# Side-chain swaps in a minibinder against a bacterial peptidyl-prolyl cis-trans isomerase

The target is a bacterial peptidyl-prolyl cis-trans isomerase.

Target sequence: MAKPVTFGLKAKNPGEKPAETTPPAGNKPGSPTESSNAPIKKTASGLQIQDLVEGTGKIAVTGSAVAVHYRGSLDDGTIFDESYKRGEPFTLMLGQGMVIKGWDEGLVGMKEGGKRRLTIPASLGYGDKGQGSIPGGATLHFDCEMMRVK

Starting binder sequence: MDERVRRLIERFEELLEREGEAFTEEEIEEIYEEVKREIESYSPEQRRQLIEFLRSLKFFPPAGRRGGRVRRLLRRVWMFVLSLQ

Here is the predicted structure of the unmutated complex.
Amino acid sequence: MAKPVTFGLKAKNPGEKPAETTPPAGNKPGSPTESSNAPIKKTASGLQIQDLVEGTGKIAVTGSAVAVHYRGSLDDGTIFDESYKRGEPFTLMLGQGMVIKGWDEGLVGMKEGGKRRLTIPASLGYGDKGQGSIPGGATLHFDCEMMRVK
Amino acid sequence: MDERVRRLIERFEELLEREGEAFTEEEIEEIYEEVKREIESYSPEQRRQLIEFLRSLKFFPPAGRRGGRVRRLLRRVWMFVLSLQ
Repeated sequence: MAKPVTFGLKAKNPGEKPAETTPPAGNKPGSPTESSNAPIKKTASGLQIQDLVEGTGKIAVTGSAVAVHYRGSLDDGTIFDESYKRGEPFTLMLGQGMVIKGWDEGLVGMKEGGKRRLTIPASLGYGDKGQGSIPGGATLHFDCEMMRVK
Repeated sequence: MDERVRRLIERFEELLEREGEAFTEEEIEEIYEEVKREIESYSPEQRRQLIEFLRSLKFFPPAGRRGGRVRRLLRRVWMFVLSLQ
């Protein structure tokens, strides 16, 4: 039986598991990291947000200049881009359309030092056309680390 | 479109066409400083026109490999223009 791929795909920590063949990597689509029990919330736009680590520094708001490390993956776990191997975080001003809509919405409220997992529907990502190695209609999974909020 | 903005956009389009060339970091910095000086005297209308062009380039997410020195330059320009607002 095919299961829909979800952000992380991992069996729920409590309750019943699907088949024994639920991959241990079933919830890895958002990150090469292990699963997390942190709560997931879904916004009106369909964005899903999971705060993995609350930061202690300045809070990012619309208009903030921020620097973010990230790792982006598809539902099948394929990593299509990441900043960590380049050694330089991605800098942007939030809310300006410099990045996909899921980032402009999903990074708001992070504090410096925080980590957040975003599951981004295609409507907030690259839509029906996709981009590069990202196919059209793709759900995107990002693990984001807020390195600096100016 | 304002003539100064149009000329700057044409320069950016030329740089993007040459992005596969091996620009040094020093060359990129020189271009960035030159562009900053040009933009510092822009009016609000000129800034809006430039931002609209930059937004049309769809820089998300950045390329992972060597590519993107010109795109990184243009993102820095965009951040600079926004800081003047």

All structures and binding outcomes here are computer predictions, and none is measured.

## 1. Phe60 to Tyr

Swapping binder Phe60 to Tyr leaves predicted affinity essentially unchanged. This loop phenylalanine lies against target Met98, Val99, Ile100 and Tyr126, whereas tyrosine keeps only Tyr126. Elsewhere, binder Arg55 adds a hydrogen bond to target Gln96 and binder Met79 reaches target Thr91, which may offset the loss. The starting design remains the parent, the best design so far and the basis of the next mutant.

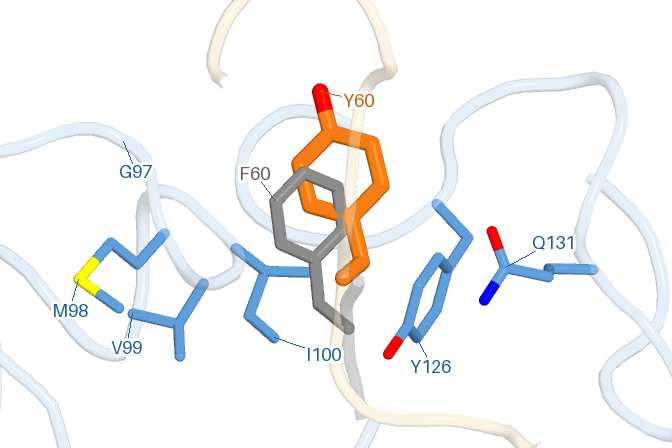
Phe60 to Tyr near target Met98, Val99, Ile100 and Tyr126, with the old side chain gray, the new one orange and target residues blue. Throughout, dashed lines are the polar contacts of just the one model drawn; some don't hold up in repeat predictions, and the text doesn't count them.

## 2. Pro62 to Gly and Arg66 to Val

With the loop swaps Pro62 to Gly and Arg66 to Val, the modelled interface improves greatly. Pro62 only grazes target Tyr70 and Asp81, but the Gly62 backbone hydrogen-bonds to Asp81. Arg66 has no stable partner, while Val66 rests against target Arg86 and Phe90.

Binder Pro61 also gains contact with target Val99 and Trp103, and a backbone hydrogen bond to target Tyr126. Glycine's flexibility and backbone NH, together with valine's compact nonpolar surface, plausibly let the loop settle, though their shares cannot be separated. This mutant becomes the parent.

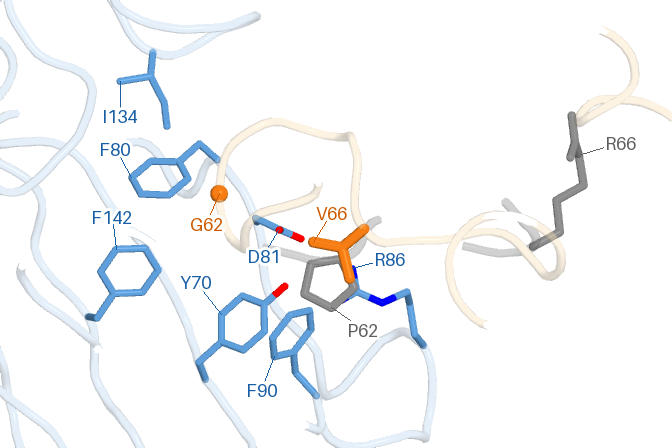
Pro62 to Gly and Arg66 to Val near target Tyr70, Asp81, Arg86 and Phe90, with the old binder overlaid on the new pose.

## 3. Ala63 to Ser

Ala63 to Ser is predicted to boost binding. In the binder loop, alanine sits against target Gln131, while serine only brushes Gln131 and Tyr126. Binder Pro61, however, now reaches target Phe142. The benefit may therefore come from how a small polar residue seats the surrounding loop. Ser63 is carried forward.

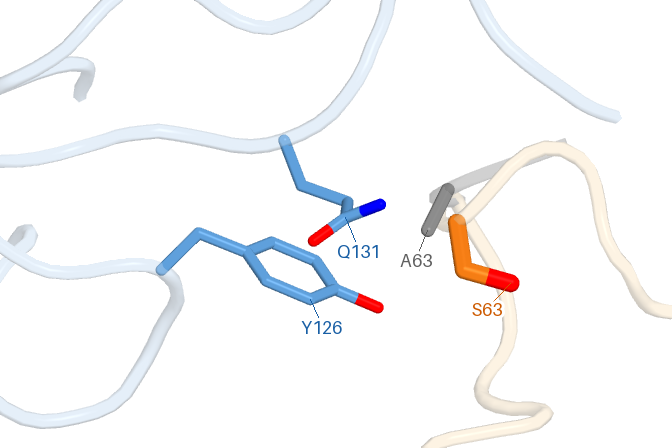
Ala63 to Ser beside target Tyr126 and Gln131.

## 4. Arg55 to Glu and Leu82 to Ala

Predicted affinity is far lower when Arg55 to Glu is combined with Leu82 to Ala. In the parent, Arg55 in helix 3 hydrogen-bonds to the backbone of target Gln96, and Leu82 in helix 4 meets target Met93 and Gln96. The mutant cannot be placed reliably on the target, so its contacts are unknown. Glutamate lacks arginine's hydrogen-bond donors and alanine lacks leucine's reach, and either could matter. Neither swap is kept.

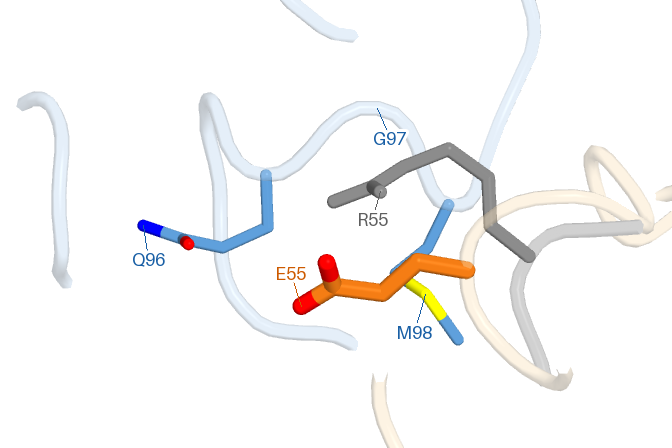
Arg55 to Glu near target Gln96, Gly97 and Met98.

## 5. Phe60 to Tyr

In the current parent, Phe60 to Tyr makes no appreciable difference to predicted binding. Tyrosine preserves phenylalanine's contacts with target Met98, Val99 and Tyr126, adds Ile100 and hydrogen-bonds to the backbone of target Gly97. Either ring seems acceptable, perhaps because the new bond only repays the hydroxyl's loss of water. Phe60 stays.

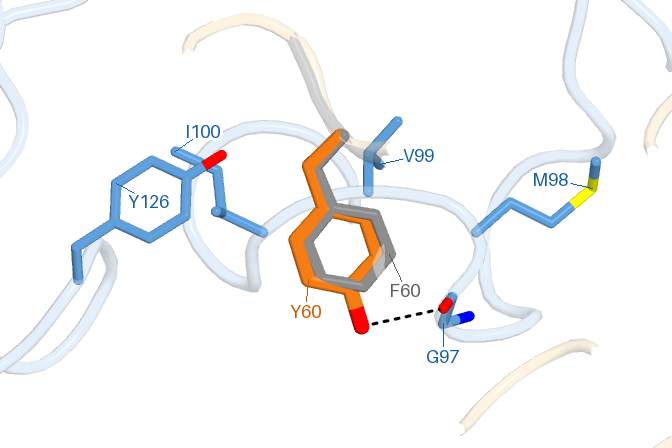
Phe60 to Tyr among target Gly97, Met98, Val99, Ile100 and Tyr126.

## 6. Phe60 to Asn and Ser63 to Ala

The modelled interface deteriorates sharply with Phe60 to Asn and Ser63 to Ala. Asn60 touches target Val99, Ile100 and Tyr126 and hydrogen-bonds to the Ile100 backbone, but loses target Met98. Ala63 returns to target Gln131, undoing an earlier gain. A small amide is probably also a poor substitute for a ring on this largely nonpolar patch. The parent is retained.

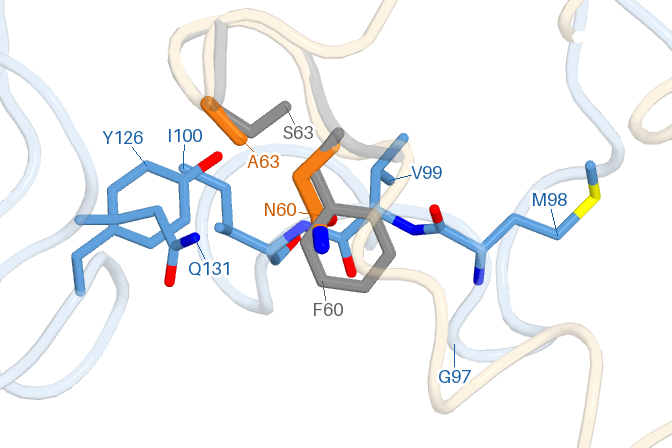
Phe60 to Asn and Ser63 to Ala near target Met98, Val99, Ile100, Tyr126 and Gln131.

## 7. Pro61 to His

Pro61 to His is predicted to diminish binding severely. This loop proline nestles among target Tyr70, Phe90, Val99, Trp103 and Phe142, with its backbone hydrogen-bonded to target Tyr126. Histidine hydrogen-bonds to Tyr70 but keeps contact only with Tyr70 and Phe90. Binder Val66 also loses Phe90, although binder Arg75 gains target Met98.

The aromatic pocket appears to prefer a compact, nonpolar ring, consistent with an enzyme that acts on proline. Pro61 is kept.

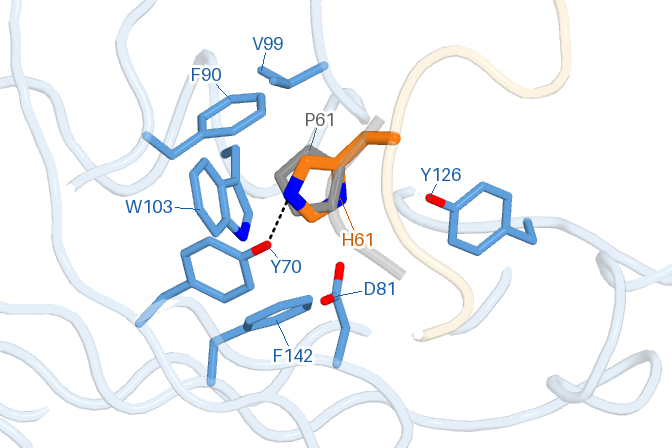
Pro61 to His amid target Tyr70, Phe90, Val99, Trp103, Tyr126 and Phe142.

## 8. Pro61 to Val and Arg72 to Lys

Pairing Pro61 to Val with Arg72 to Lys gives much lower predicted affinity. Valine retains the pocket's aromatic contacts and the backbone bond to target Tyr126, losing only target Val99. In helix 4, Lys72 preserves the salt bridge to target Glu88 but not arginine's close packing against it. These modest changes hardly explain so large a drop. Proline's restraint of the backbone may matter, but the swaps are not separated, and both are dropped.

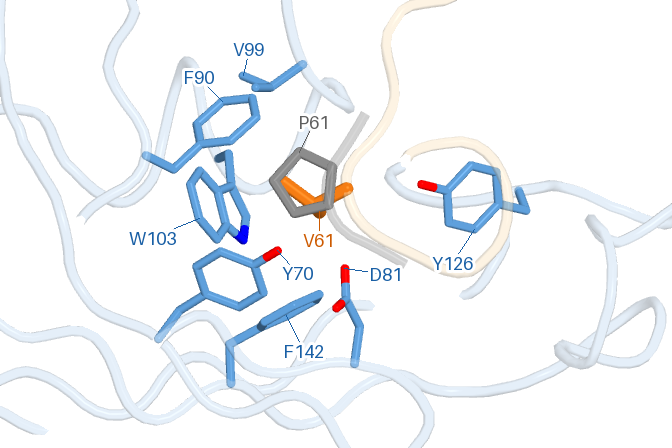
Pro61 to Val amid target Tyr70, Phe90, Val99, Trp103 and Phe142.

## 9. Phe60 to Met and Arg72 to Tyr

Phe60 to Met with Arg72 to Tyr makes the modelled interface deteriorate markedly. Met60 loses target Val99 and Tyr126 and only skims Met98, suggesting that a flexible nonpolar chain cannot replace a broad ring. Uncharged Tyr72 gives up the salt bridge and scarcely meets target Glu88. Either loss could be responsible, and the parent stands.

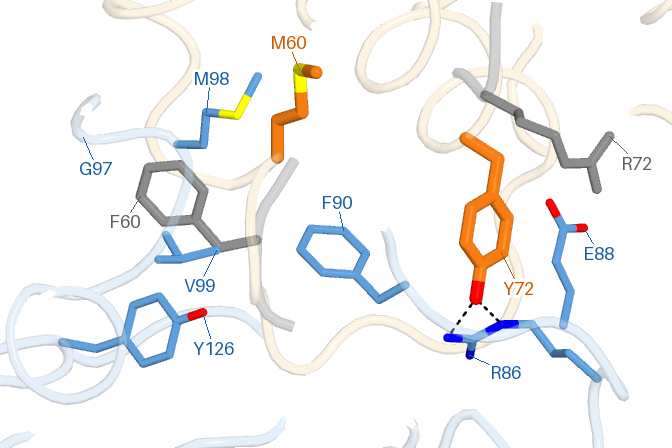
Phe60 to Met and Arg72 to Tyr near target Glu88, Met98, Val99 and Tyr126.

## 10. Phe59 to Tyr and Leu82 to Tyr

The mutant carrying Phe59 to Tyr and Leu82 to Tyr has far lower predicted affinity. Loop position 59 stays peripheral, trading a faint contact with target Phe90 for faint ones with target Met98 and Tyr126. Tyr82 keeps target Gln96 but loses Met93, so a flat ring may fit less well than branched leucine. Neither swap is adopted.

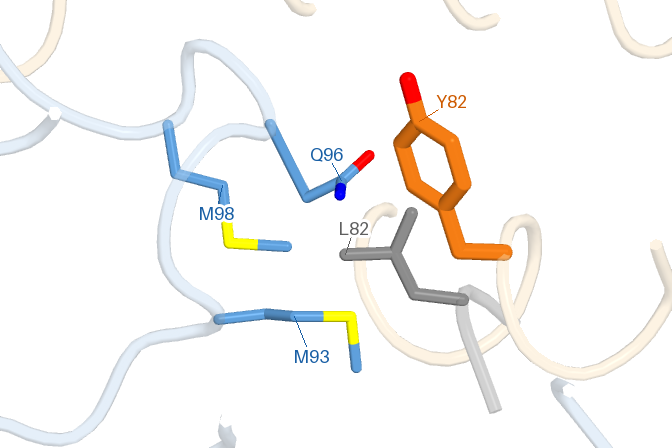
Leu82 to Tyr beside target Met93, Gln96 and Met98.

## 11. Arg55 to Glu and Val66 to Thr

Together, Arg55 to Glu and Val66 to Thr are predicted to diminish binding greatly. The binder shifts on the target, and Glu55 remains only loosely near target Gln96, without arginine's backbone hydrogen bond. Thr66 loses target Arg86 and Phe90. Threonine resembles valine in shape, so its polarity may be at fault, though the shift could also follow from Glu55. The parent is unchanged.

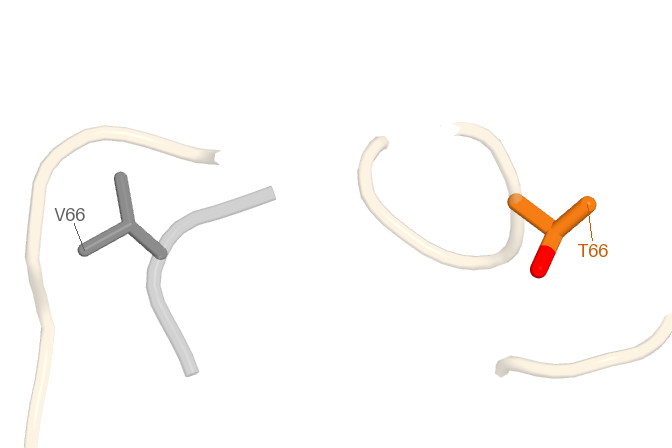
Val66 to Thr, with the old binder overlaid on the new pose and no target residue near enough to draw.

## 12. Phe59 to Glu and Leu82 to Phe

Predicted binding falls steeply for Phe59 to Glu with Leu82 to Phe. Glu59 only grazes target Phe90 and Met98, nonpolar neighbours with little to offer a charge. Phe82, like tyrosine, keeps target Gln96 and loses Met93, which suggests that ring shape, more than the hydroxyl, breaks that contact. Position 59 may also contribute, and both swaps are discarded.

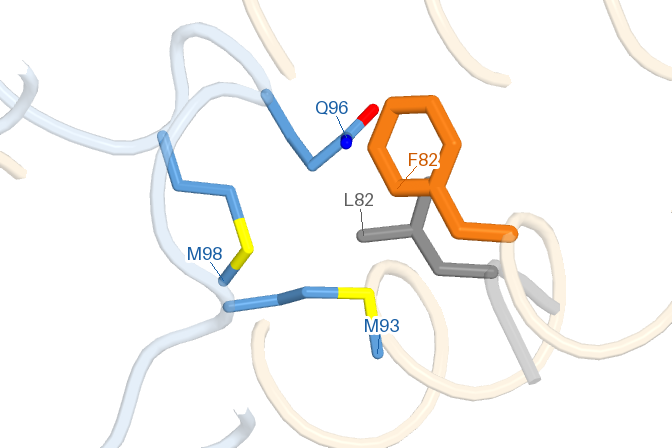
Leu82 to Phe beside target Met93, Gln96 and Met98.

## 13. Val66 to Gln and Trp78 to Phe

With Val66 to Gln and Trp78 to Phe, the modelled interface deteriorates substantially. The longer, polar Gln66 loses target Arg86 and Phe90. In helix 4, the smaller Phe78 keeps target Met98 but releases Gly97. Binder Arg72 loses its packing against target Glu88 and binder Met79 loses target Ala65, while binder Arg75 gains Met98. This mutant alone cannot assign the cost to either swap, and it is set aside.

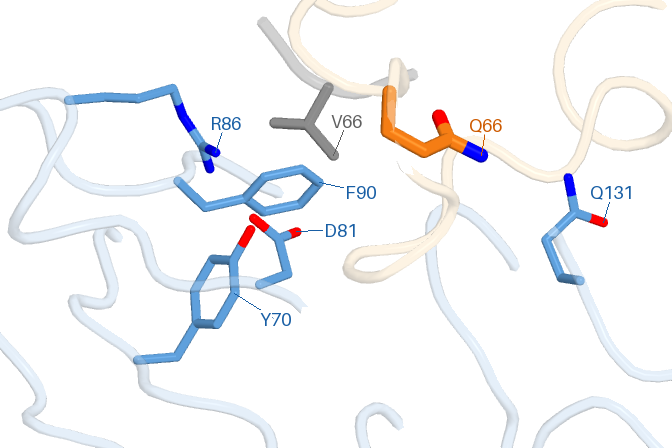
Val66 to Gln near target Tyr70, Asp81, Arg86 and Phe90.

## 14. Val66 to Gly

On its own, Val66 to Gly leaves predicted affinity much lower. Without a side chain, the position loses target Arg86 and Phe90, and a new contact between binder Arg75 and target Met98 does not compensate. This isolates the value of valine, which probably both covers nonpolar surface and steadies the loop. Val66 remains.

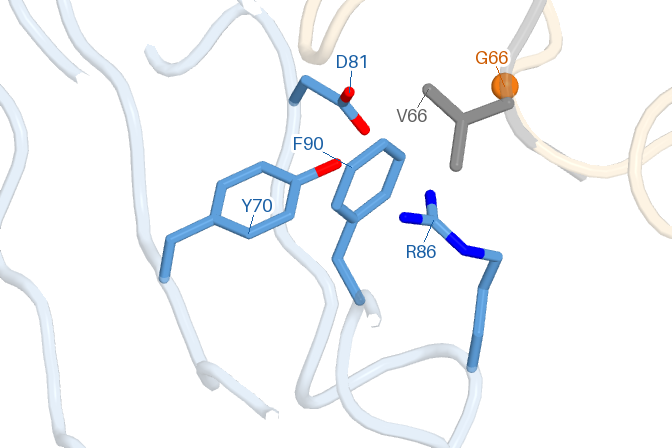
Val66 to Gly near target Tyr70, Asp81, Arg86 and Phe90.

## 15. Arg55 to Met and Phe59 to Trp

A large loss of binding is predicted for Arg55 to Met with Phe59 to Trp. Methionine gives up the hydrogen bond to the target Gln96 backbone and merely brushes target Gly97. Trp59 makes no more of target Phe90 than phenylalanine does. Neutral methionine and acidic glutamate both lack arginine's donors, a plausible common cause, although neither is tested alone. The parent is kept.

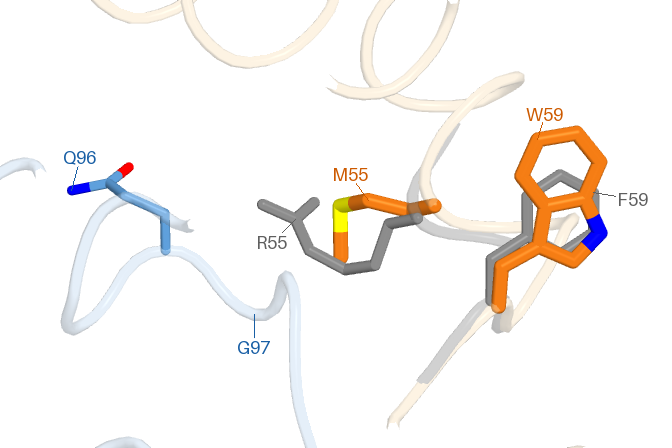
Arg55 to Met and Phe59 to Trp, with target Gln96 and Gly97.

## 16. Phe53 to Tyr and Trp78 to Phe

The modelled interface improves with Phe53 to Tyr and Trp78 to Phe. Position 53, in helix 3, has no lasting target contact with either ring. Phe78 again keeps target Met98 and releases Gly97, which binder Arg55 now contacts, and the binder Ser63 backbone gains a hydrogen bond to target Gln131.

The smaller ring may make room for Arg55, but an indirect effect of Tyr53 is also possible. Since Phe78 is tolerated here, Gln66 is the likelier cause of the loss in mutant 13. This mutant becomes the parent.

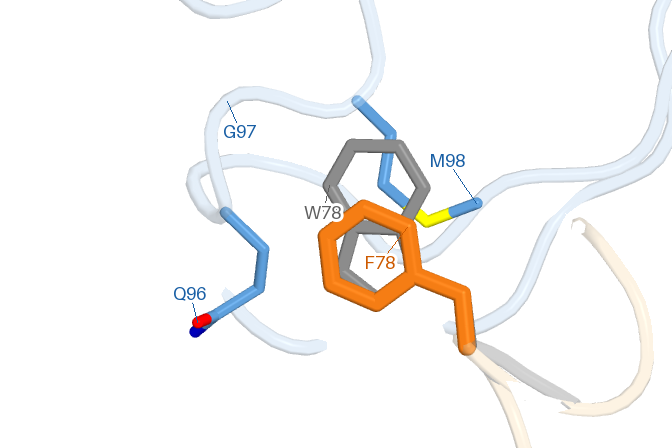
Trp78 to Phe beside target Gln96, Gly97 and Met98.

## 17. Val66 to Tyr and Arg75 to Met

Val66 to Tyr combined with Arg75 to Met is predicted to diminish binding heavily. Bulky Tyr66 loses target Arg86 and Phe90, while Met75 in helix 4 keeps arginine's contact with Phe90 and adds target Met98. Binder Phe60 loses target Met98, Ile100 and Tyr126. New hydrogen bonds, from binder Arg55 to target Gln96 and from the binder Phe59 backbone to Tyr126, do not make up the difference. Earlier results point to position 66 without clearing Met75, and neither swap is kept.

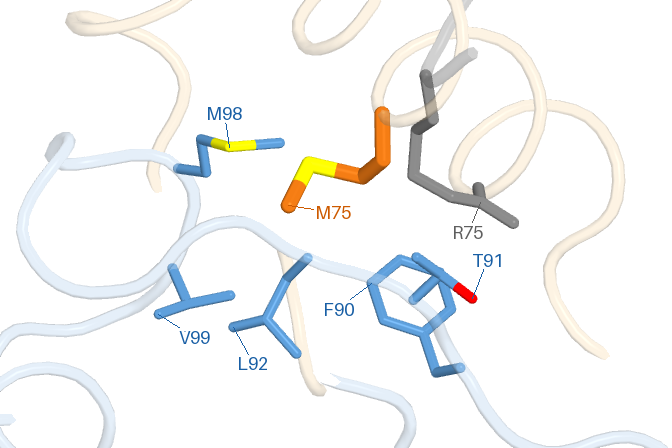
Arg75 to Met near target Phe90, Leu92 and Met98.

## 18. Leu82 to Trp

Predicted affinity is far lower after Leu82 to Trp. In this parent, leucine meets target Met93, Gln96 and Met98. Tryptophan keeps Met93 and Gln96 but loses Met98, and binder Arg55 loses target Gly97. The large ring probably disturbs the local fit, in keeping with the other aromatic swaps here. Leu82 is retained.

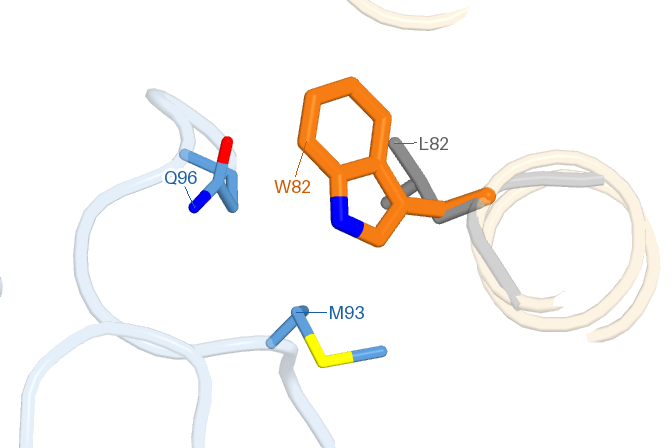
Leu82 to Trp beside target Met93 and Gln96, with the old binder overlaid on the new pose.

## The final design and the target's preferences

Mutant 16 is the best design overall, carrying Phe53 to Tyr, Pro62 to Gly, Ala63 to Ser, Arg66 to Val and Trp78 to Phe. Its predicted affinity is far higher than the starting binder's, and its interface is modelled with confidence.

Final binder sequence: MDERVRRLIERFEELLEREGEAFTEEEIEEIYEEVKREIESYSPEQRRQLIEYLRSLKFFPGSGRVGGRVRRLLRRVFMFVLSLQ

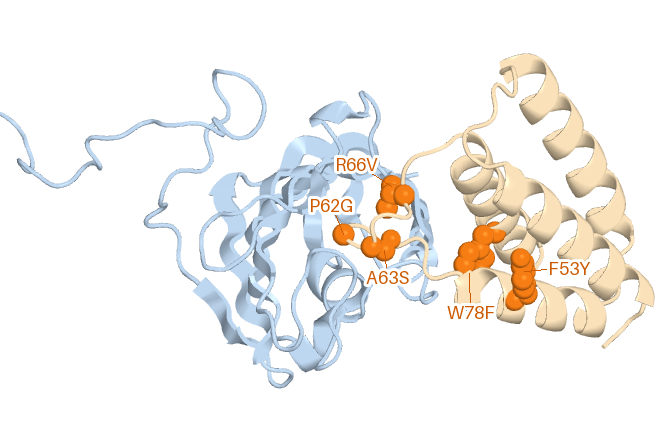
The final complex, with the target pale blue, the binder pale orange and side chains that differ from the start as orange spheres.

In the binder loop, the predictions favor proline at 61 for the pocket formed by target Tyr70, Phe90, Val99, Trp103 and Phe142. Beside it they favor phenylalanine or tyrosine at 60, against target Met98, Val99, Ile100 and Tyr126. Small residues follow, with the Gly62 backbone bonding to target Asp81 and that of Ser63 to target Tyr126 and Gln131. Position 66 is best served by compact, nonpolar valine against target Arg86 and Phe90.

On the binder helices, they favor nonpolar Phe78, Met79 and Leu82 around target Met98, with Met79 and Leu82 also covering Met93. Arginines at 55, 72 and 75 engage the target's Gln96 backbone, Glu88 and Phe90 respectively, though they are swapped only in pairs and Met79 is never varied.

The predictions argue against replacing Pro61, removing the ring at 60, placing glycine or a polar or bulky residue at 66, putting an aromatic ring at 82, and losing the donor at 55. A new hydrogen bond does not appear to repay the loss of close nonpolar fit.